The target was a DUF1508 domain-containing protein, possibly just one domain of it: MSAQWTWTYLDADGKPMSGGALVTSGFPSQSEAESWLGEEWRDLADAGVDSVTLHHEDAVVYGPMSLRPAQ

The starting binder was an antibody Fv: VH: QVQLVQSGAEVKKPGASVKVSCKASGYTITDHLMNWMRQAPGQGLEWMGWIVWAAPARTYADKFQGRVTFTLDTSISTAYMELSRLRSDDTAVYYCARPGRIGSGYDYVLDIWGQGTLVTVSS VL: DVVMTQSPLSLPVTLGQPASISCRSSQSLVGENGNTYLHWYLQKPGQSPQLLIYLVSNRASGVPDRFSGSGSGTDFTLKISRVEAEDVGVYYCMQNRESPRTFGQGTKLEIK

Predicted starting complex, target first:
């Protein structure tokens, strides 16, 4: 209940994104949040997400983390 | 069939670096996290971190931060783990593994493992 | 970090007899959805670990029904109803409730 792991999303201009296919509901574990990102990062990037930040409850765990491949 | 095949055993001197490869087949390597673990002789398994295509560094366990680098070469479907400034207590079998989805929700478990790569650090 | 503690660390067993391995976590492994993020792996001699039981009590594909898992919160048990020669190896519990993912020390099962 209160121990959710959530992603928040920024576009390329650093502005928060929400809605559509962007999952904002919590994951029950950090491993699941991260494994989900490993499967979904392309769809997030295609929707305009530039970076993701992981939260545990209200605390930032890490991020913003860029979804763009290093070139 | 989904498979992870790792590079062969290595012998290194203290202070050197080692780069272990993990070649994926049967899936697109950038569709799943790649986890790295190690197992010292007679010891249990130790998680080192994970990489996804776009998101290296923030995924290292604190113990290895500053000495380990995970990289990908998607053109040959291969992940790499490089560990620098090797010490004798870095002697271990190193494993790559990816999560598999279990059930219908967002539940994941490390299901596909490479065969392991022995790295021996000795003078 | 979540500390996983297994007992016993060495488990000699007579062929055909039952075996039981305990695992304790330093904090609850229960996720918000009610699932408990505790898994069991078997590492047979000379092999990499293989998934045996996931989410406490679910057998992975191809795992015989003589293997069963149980437990709650912080205390977990793996049972083998009748040990066979092919069950020899090191058994690990593992949690992936949070990072770093952590493993127990391992329990070496041998036929005596």
């Amino acid at each position: 209940m209160s121990a959710q792991w959530t992603w928040t999303y920024l576009d390329a201009d650093g502005k928060p994104m929400s809605g559509g296919a962007l999952v904002t509901s919590g994951f029950p574990s950090q491993s699941e949040a991260e494994s989900w990102l490993g499967e979904e990062w392309r769809d997030l990037a295609d929707a305009g997400v530039d970076s993701v930040t992981l939260h545990h409850e209200d605390a930032v765990v890490y991020g913003p983390m860029s979804l763009r491949p290093a070139q | 069939q989904v498979q992870l095949v790792q590079s062969g055993a290595e012998v290194k001197k203290p202070g050197a670096s080692v780069k272990v490869s993990c070649k994926a087949s049967g899936y697109t390597i950038t569709d799943h996290l790649m986890n790295w673990m190690r197992q010292a002789p007679g010891q249990g398994l130790e998680w080192m971190g994970w990489i996804v295509w776009a998101a290296p560094a923030r995924t290292y366990a604190d113990k290895f931060q500053g000495r380990v680098t995970f990289t990908l070469d998607t053109s040959i479907s291969t992940a790499y783990m490089e560990l620098s400034r090797l010490r004798s207590d870095d002697t271990a079998v190193y494993y790559c593994a990816r999560p598999g989805r279990i059930g219908s929700g967002y539940d994941y478990v490390l299901d596909i493992w490479g065969q392991g790569t022995l790295v021996t650090v000795s003078s | 970090d979540v500390v996983m503690t297994q007992s016993p660390l060495s488990l000699p067993v007579t062929l055909g007899q039952p075996a039981s391995i305990s695992c304790r976590s330093s904090q609850s492994l229960v996720g918000e959805n009610g699932n408990t993020y505790l898994h069991w792996y078997l590492q047979k001699p000379g092999q990499s670990p293989q998934l045996l039981i996931y989410l406490v009590s679910n057998r992975a594909s191809g795992v015989p029904d003589r293997f069963s898992g149980s437990g709650s919160g912080t205390d977990f048990t793996l049972k083998i109803s009748r040990v066979e020669a092919e069950d020899v190896g090191v058994y690990y519990c593992m949690q992936n409730r949070e990072s770093p993912r952590t493993f127990g020390q391992g329990t070496k099962l041998e036929i005596k």

The site centered on the target's helical stretch from Q30 to R42, which presented the acidic E32, E34 and E39 among small polar residues, hydrophobic side chains and one arginine. Around it lay the N-terminus (M1 to W5), the loop residues P28 and S29, the strand residues H56 and Y62, and the loop from M65 to A70.

All structures and binding outcomes here are computed predictions, with no experimental measurements behind them. Binder residues carry H: for the heavy chain or L: for the light chain, target residues have no prefix, and numbering is sequential along each chain. Each candidate was compared with the baseline, the best design up to that point. The first baseline was the starting Fv, which could not be placed reliably on the target.

## Candidate 1: H:Y108V

H:Y108V put a small branched side chain in place of a CDR-H3 tyrosine whose contacts were uncertain. Should this replacement be made, the prediction ran, recognition of the target would continue essentially unaltered. The valine lay against the target's S31, E32 and S35, but these contacts brought no evident advantage, and the tyrosine stayed.

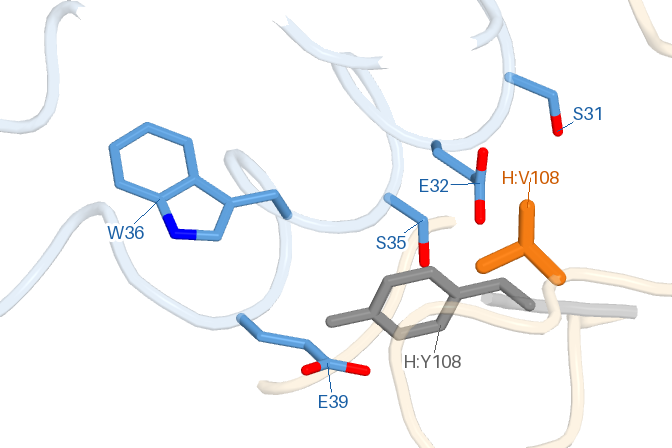
H:Y108V beside target S31, E32, S35, W36 and E39, with the old side chain gray, the new one orange and target residues blue. Throughout, dashed lines are the polar contacts of just the one model drawn; the description keeps to bonds found in a majority of the models.

## Candidate 2: H:D31Y

H:D31Y exchanged a CDR-H1 aspartate, also without assignable partners, for an aromatic residue. So, this variant versus the baseline: they were predicted to bind about the same. The complex remained too uncertain for a structural explanation, and the replacement was not kept.

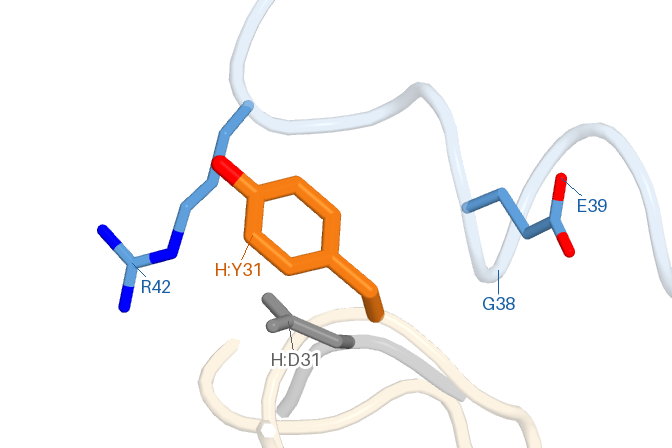
H:D31Y with target G38, E39 and R42.

## Candidate 3: L:R97Y

L:R97Y replaced a flexible, positively charged CDR-L3 residue, whose contacts were likewise unknown, with tyrosine. If this change were made, the modelling indicated, binding would probably be greatly improved. The tyrosine rested on the target's S29, and its backbone hydrogen-bonded to that of Q30. A neutral ring may have seated the loop at the start of the helix better than arginine could. This became the baseline.

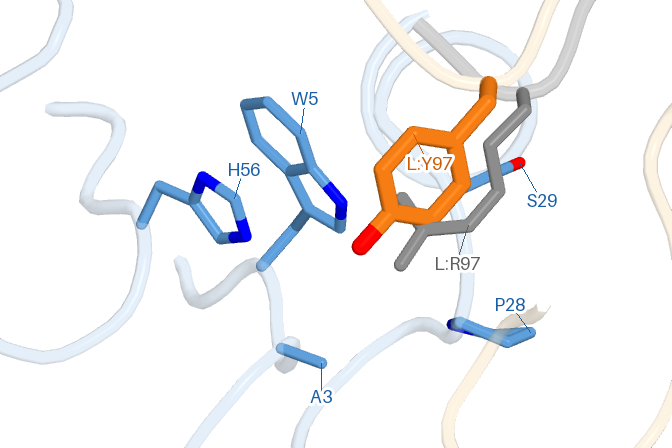
L:R97Y with target A3, W5, P28, S29 and H56.

## Candidate 4: L:Y37N

L:Y37N shortened a CDR-L1 tyrosine that lay across the target's P28, S29 and E32 and hydrogen-bonded to E32. On a quick look, it seemed to hurt predicted binding. Asparagine only grazed P28 and S29 and lost the hydrogen bond. Although polar, it apparently lacked the reach and surface of the ring, so tyrosine was retained.

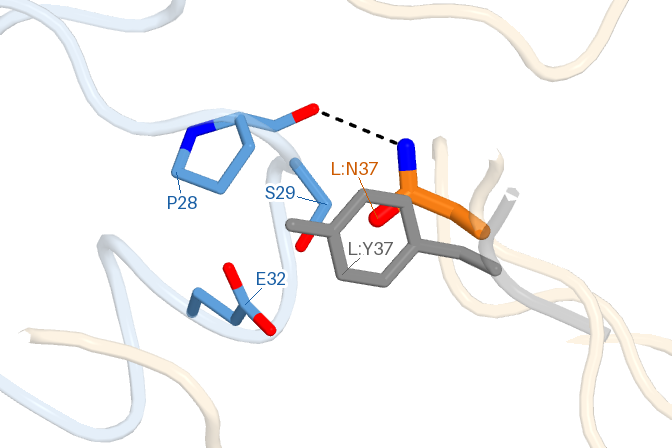
L:Y37N with target P28, S29 and E32.

## Candidate 5: H:L33V

H:L33V trimmed a CDR-H1 leucine that sat against E34, S35 and G38 on the target helix. Should valine take its place, recognition was expected to continue much as before. Valine scarcely reached those residues, while H:A54 gained contact with the target's L67 and L:S99 with Q30. The gains may have offset the looser packing, and the baseline stood.

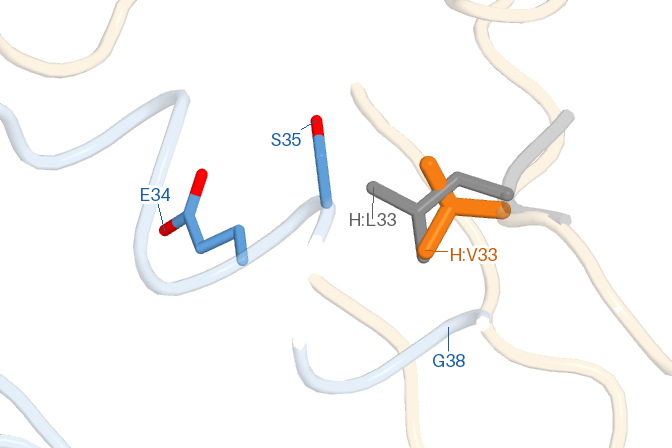
H:L33V with target E34, S35 and G38.

## Candidate 6: H:P99E

H:P99E introduced glutamate at a CDR-H3 proline that rested on the target's S35. So, against the baseline: the variant was predicted to bind far more tightly. Glutamate hydrogen-bonded to S35, and L:N96 gained a backbone hydrogen bond to S31. Meanwhile H:L33 lost contact with G38, H:Y108 lost contact with W36, and L:R101 gave up its hydrogen bond to S31.

A carboxylate is a good partner for a serine hydroxyl, and removing proline also frees the backbone, so either effect could have outweighed those losses. The replacement was carried forward with L:R97Y.

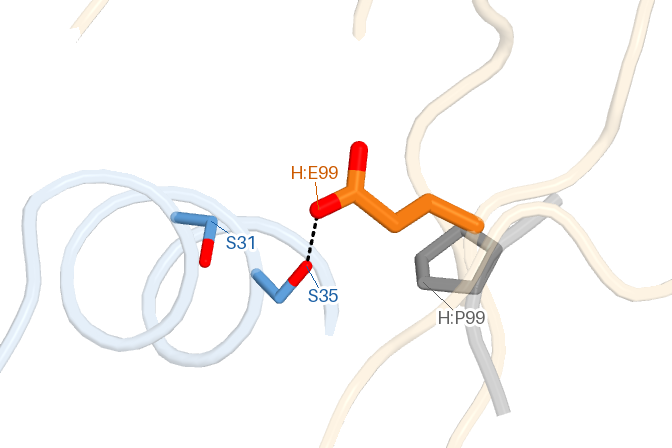
H:P99E with target S31 and S35.

## Candidate 7: L:S99G

L:S99G removed the side chain of a CDR-L3 serine that touched the target's Q30 and made a backbone hydrogen bond to it. If glycine were put here, the calculation suggested, binding would be improved. The hydrogen bond survived without the packing. L:E32 gained contact with A3, while L:N96 lost a backbone-to-backbone bond with S31. Glycine may have relieved crowding or allowed a more comfortable turn, and it joined the baseline.

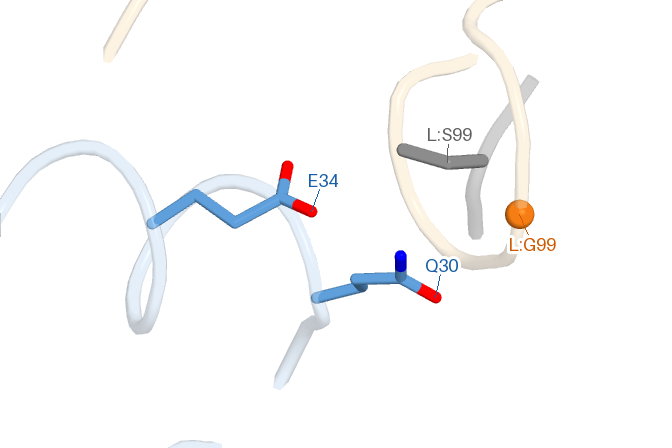
L:S99G with target Q30 and E34.

## Candidate 8: L:E32S

L:E32S shortened a CDR-L1 glutamate that lay along the target's M1, A3 and Q4 and hydrogen-bonded to the A3 backbone. In brief, it seemed neutral for computed binding. Serine touched only Q4, with a new hydrogen bond, and H:A57 lost contact with M65. One polar contact with the N-terminus apparently served about as well as another. Glutamate stayed.

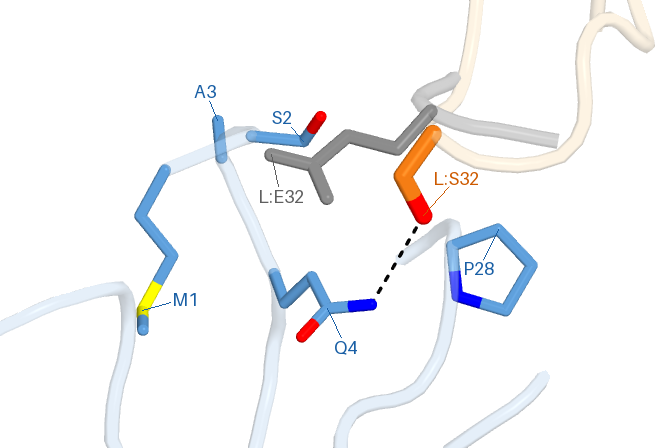
L:E32S with target M1, S2, A3, Q4 and P28.

## Candidate 9: L:Y97F

L:Y97F removed the hydroxyl from the CDR-L3 tyrosine, which by now touched the target's W5 as well as S29 and still paired with the Q30 backbone. Should the hydroxyl go, recognition was predicted to remain about the same. Phenylalanine preserved all these contacts, suggesting that the ring was the useful part of the side chain. The baseline kept tyrosine.

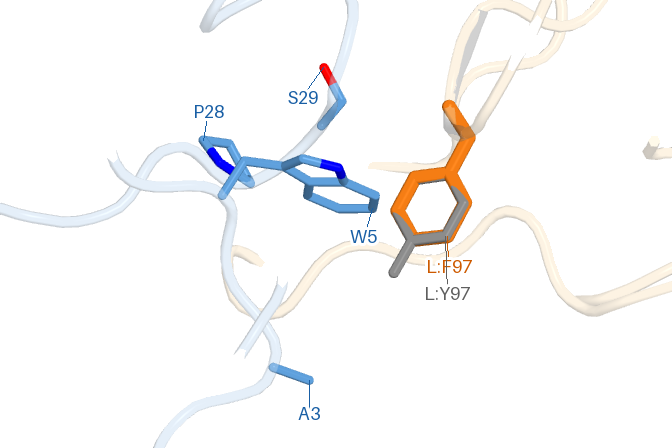
L:Y97F with target A3, W5, P28 and S29.

## Candidate 10: H:D107H

H:D107H replaced a CDR-H3 aspartate that sat close to another negative charge, the target's E32. So, histidine versus the baseline: modelled binding was about equal. Histidine hydrogen-bonded to E32, while H:A57 lost contact with M65. That loss may have cancelled the local gain, or the repulsion may have been mild to begin with. The replacement was not adopted.

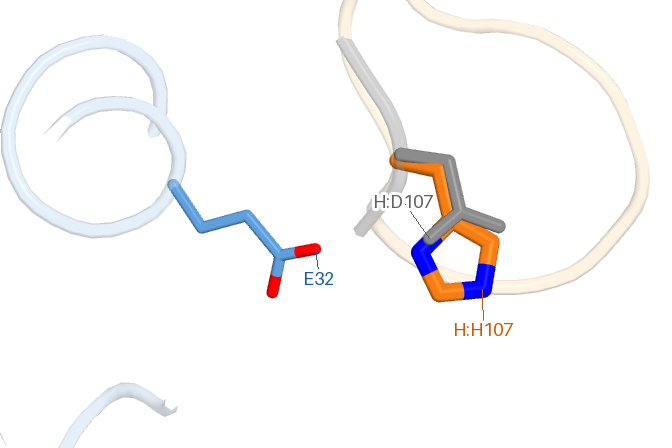
H:D107H with target E32.

## Candidate 11: H:W53P

H:W53P put proline in place of a CDR-H2 tryptophan nestled against the target's L37, W41 and L67. If this were done, binding would probably be compromised, according to the prediction. Proline only brushed W41. New contacts from H:W50 to Y62 and from H:A54 to W41 apparently could not substitute for a broad ring covering this hydrophobic patch. Tryptophan remained.

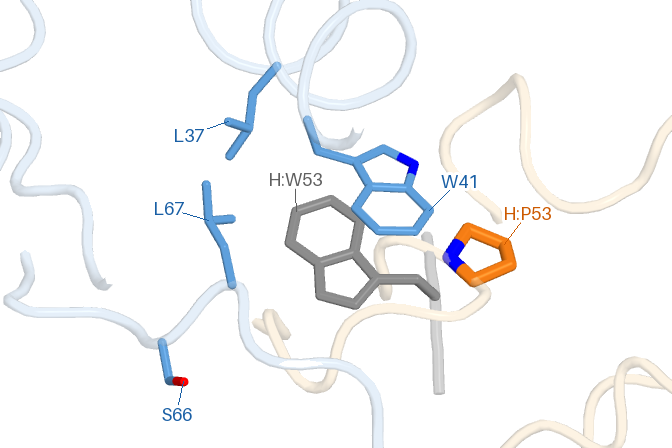
H:W53P with target L37, W41, S66 and L67.

## Candidate 12: L:R101H

L:R101H changed a CDR-L3 arginine that leaned on the target's S31 and formed a salt bridge with E34. The short reading: it seemed to hurt predicted binding badly. Histidine made no salt bridge and hardly reached S31. H:E99 switched its hydrogen bond from S35 to S31, L:N96 changed its backbone bonding to S31, and L:Y97 lost contact with W5. The shorter, mostly neutral histidine probably could neither pair with E34 nor preserve the surrounding arrangement. Arginine was kept.

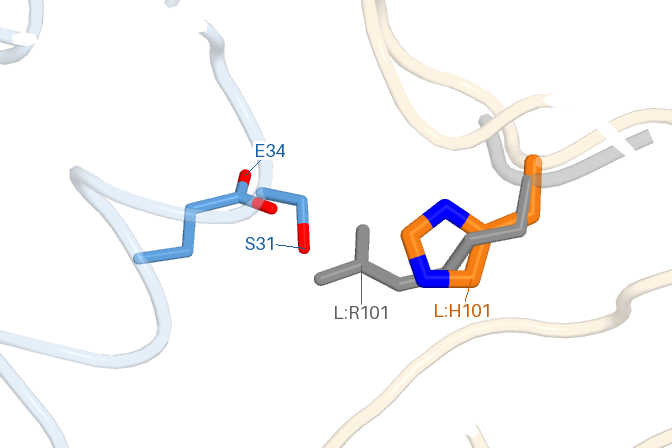
L:R101H with target S31 and E34.

## Candidate 13: L:G99H

L:G99H added a ring at the CDR-L3 glycine, which held the target's Q30 through a backbone hydrogen bond. Should histidine be placed here, recognition was expected to deteriorate sharply. It kept that bond and packed against Q30, and L:N96 regained its backbone-to-backbone bond with S31, so the contacts alone did not explain the result. Since serine had also ranked below glycine, a side chain here may have crowded or strained the loop. Glycine stayed.

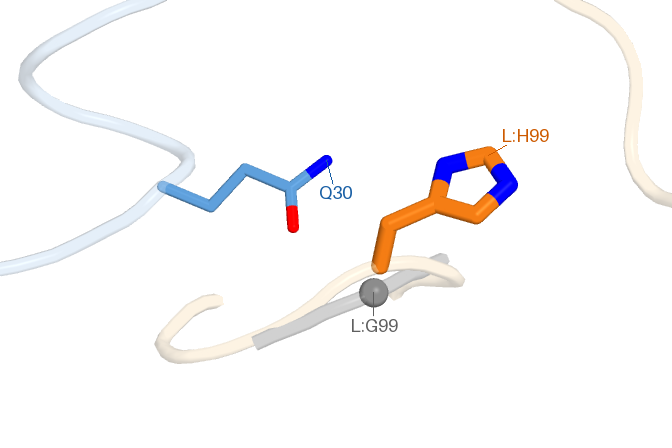
L:G99H with target Q30.

## Candidate 14: H:W50K

H:W50K substituted lysine for a CDR-H2 tryptophan that hydrogen-bonded to the target's E34 and lay against E34 and M65. So, lysine versus the baseline: the variant was predicted to bind far more weakly. It no longer had a dependable placement on the target. Lysine could in principle pair with E34, but charge was probably no substitute for a rigid ring offering both packing and a well-aimed hydrogen bond. The baseline was unchanged.

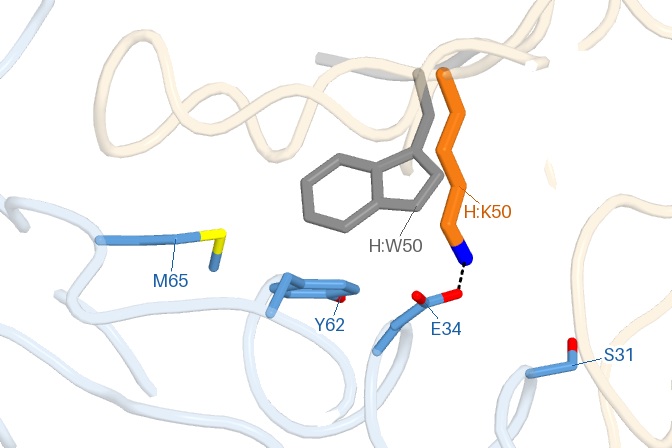
H:W50K with target S31, E34, Y62 and M65.

## Candidate 15: H:R101A

H:R101A cut back a CDR-H3 arginine that formed a salt bridge with the target's E39. If alanine stood here, modelled binding would probably be weakened. Alanine made no consistent contact with the target, leaving the lost charge pair as the likely cause. Arginine was retained.

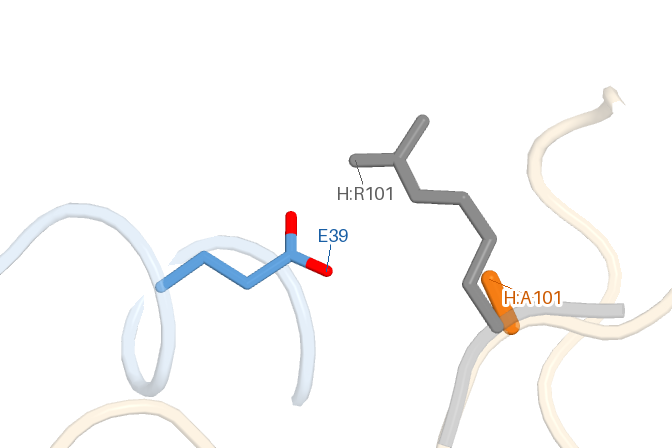
H:R101A with target E39.

## The resulting design and the target's preferences

The best design overall was candidate 7, carrying L:R97Y + H:P99E + L:S99G. It was predicted to bind far better than the start, with a confidently modelled interface.

Its sequence was: VH: QVQLVQSGAEVKKPGASVKVSCKASGYTITDHLMNWMRQAPGQGLEWMGWIVWAAPARTYADKFQGRVTFTLDTSISTAYMELSRLRSDDTAVYYCAREGRIGSGYDYVLDIWGQGTLVTVSS VL: DVVMTQSPLSLPVTLGQPASISCRSSQSLVGENGNTYLHWYLQKPGQSPQLLIYLVSNRASGVPDRFSGSGSGTDFTLKISRVEAEDVGVYYCMQNYEGPRTFGQGTKLEIK

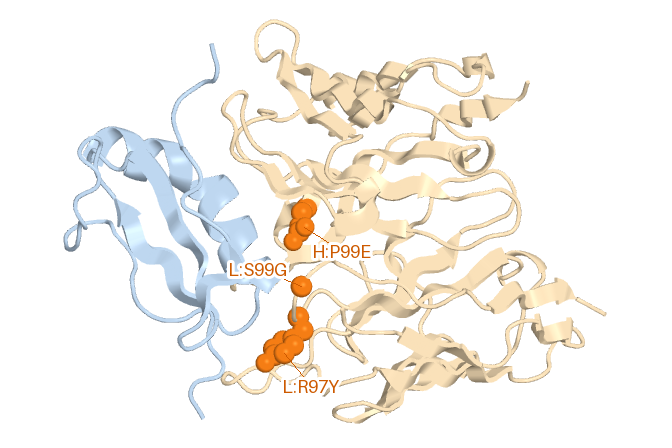
The whole final complex, with the target pale blue, the binder pale orange and the side chains that differ from the start as orange spheres.

Along the target helix, the predictions favored long, positive side chains opposite E34 and E39, supplied by L:R101 and H:R101, and a hydrogen-bond acceptor, H:E99, opposite S35. H:D31 also formed a salt bridge with R42, though its contribution was not tested in the final complex.

Around these polar contacts they favored large aromatics: H:W50 against E34 and M65, H:W53 over L37, W41 and L67, and L:Y37 across P28 and S29 with a hydrogen bond to E32. CDR-L3 did best with tyrosine or phenylalanine at L:97 and glycine at L:99, both positions making backbone hydrogen bonds with Q30.

H:33, H:107 and L:32 each tolerated the one alternative tried. The predictions argued against shrinking the aromatics at H:53 and L:37, trading H:W50 for a flexible charge, shortening either salt-bridging arginine, or placing a side chain at L:99, even one that appeared to add contact.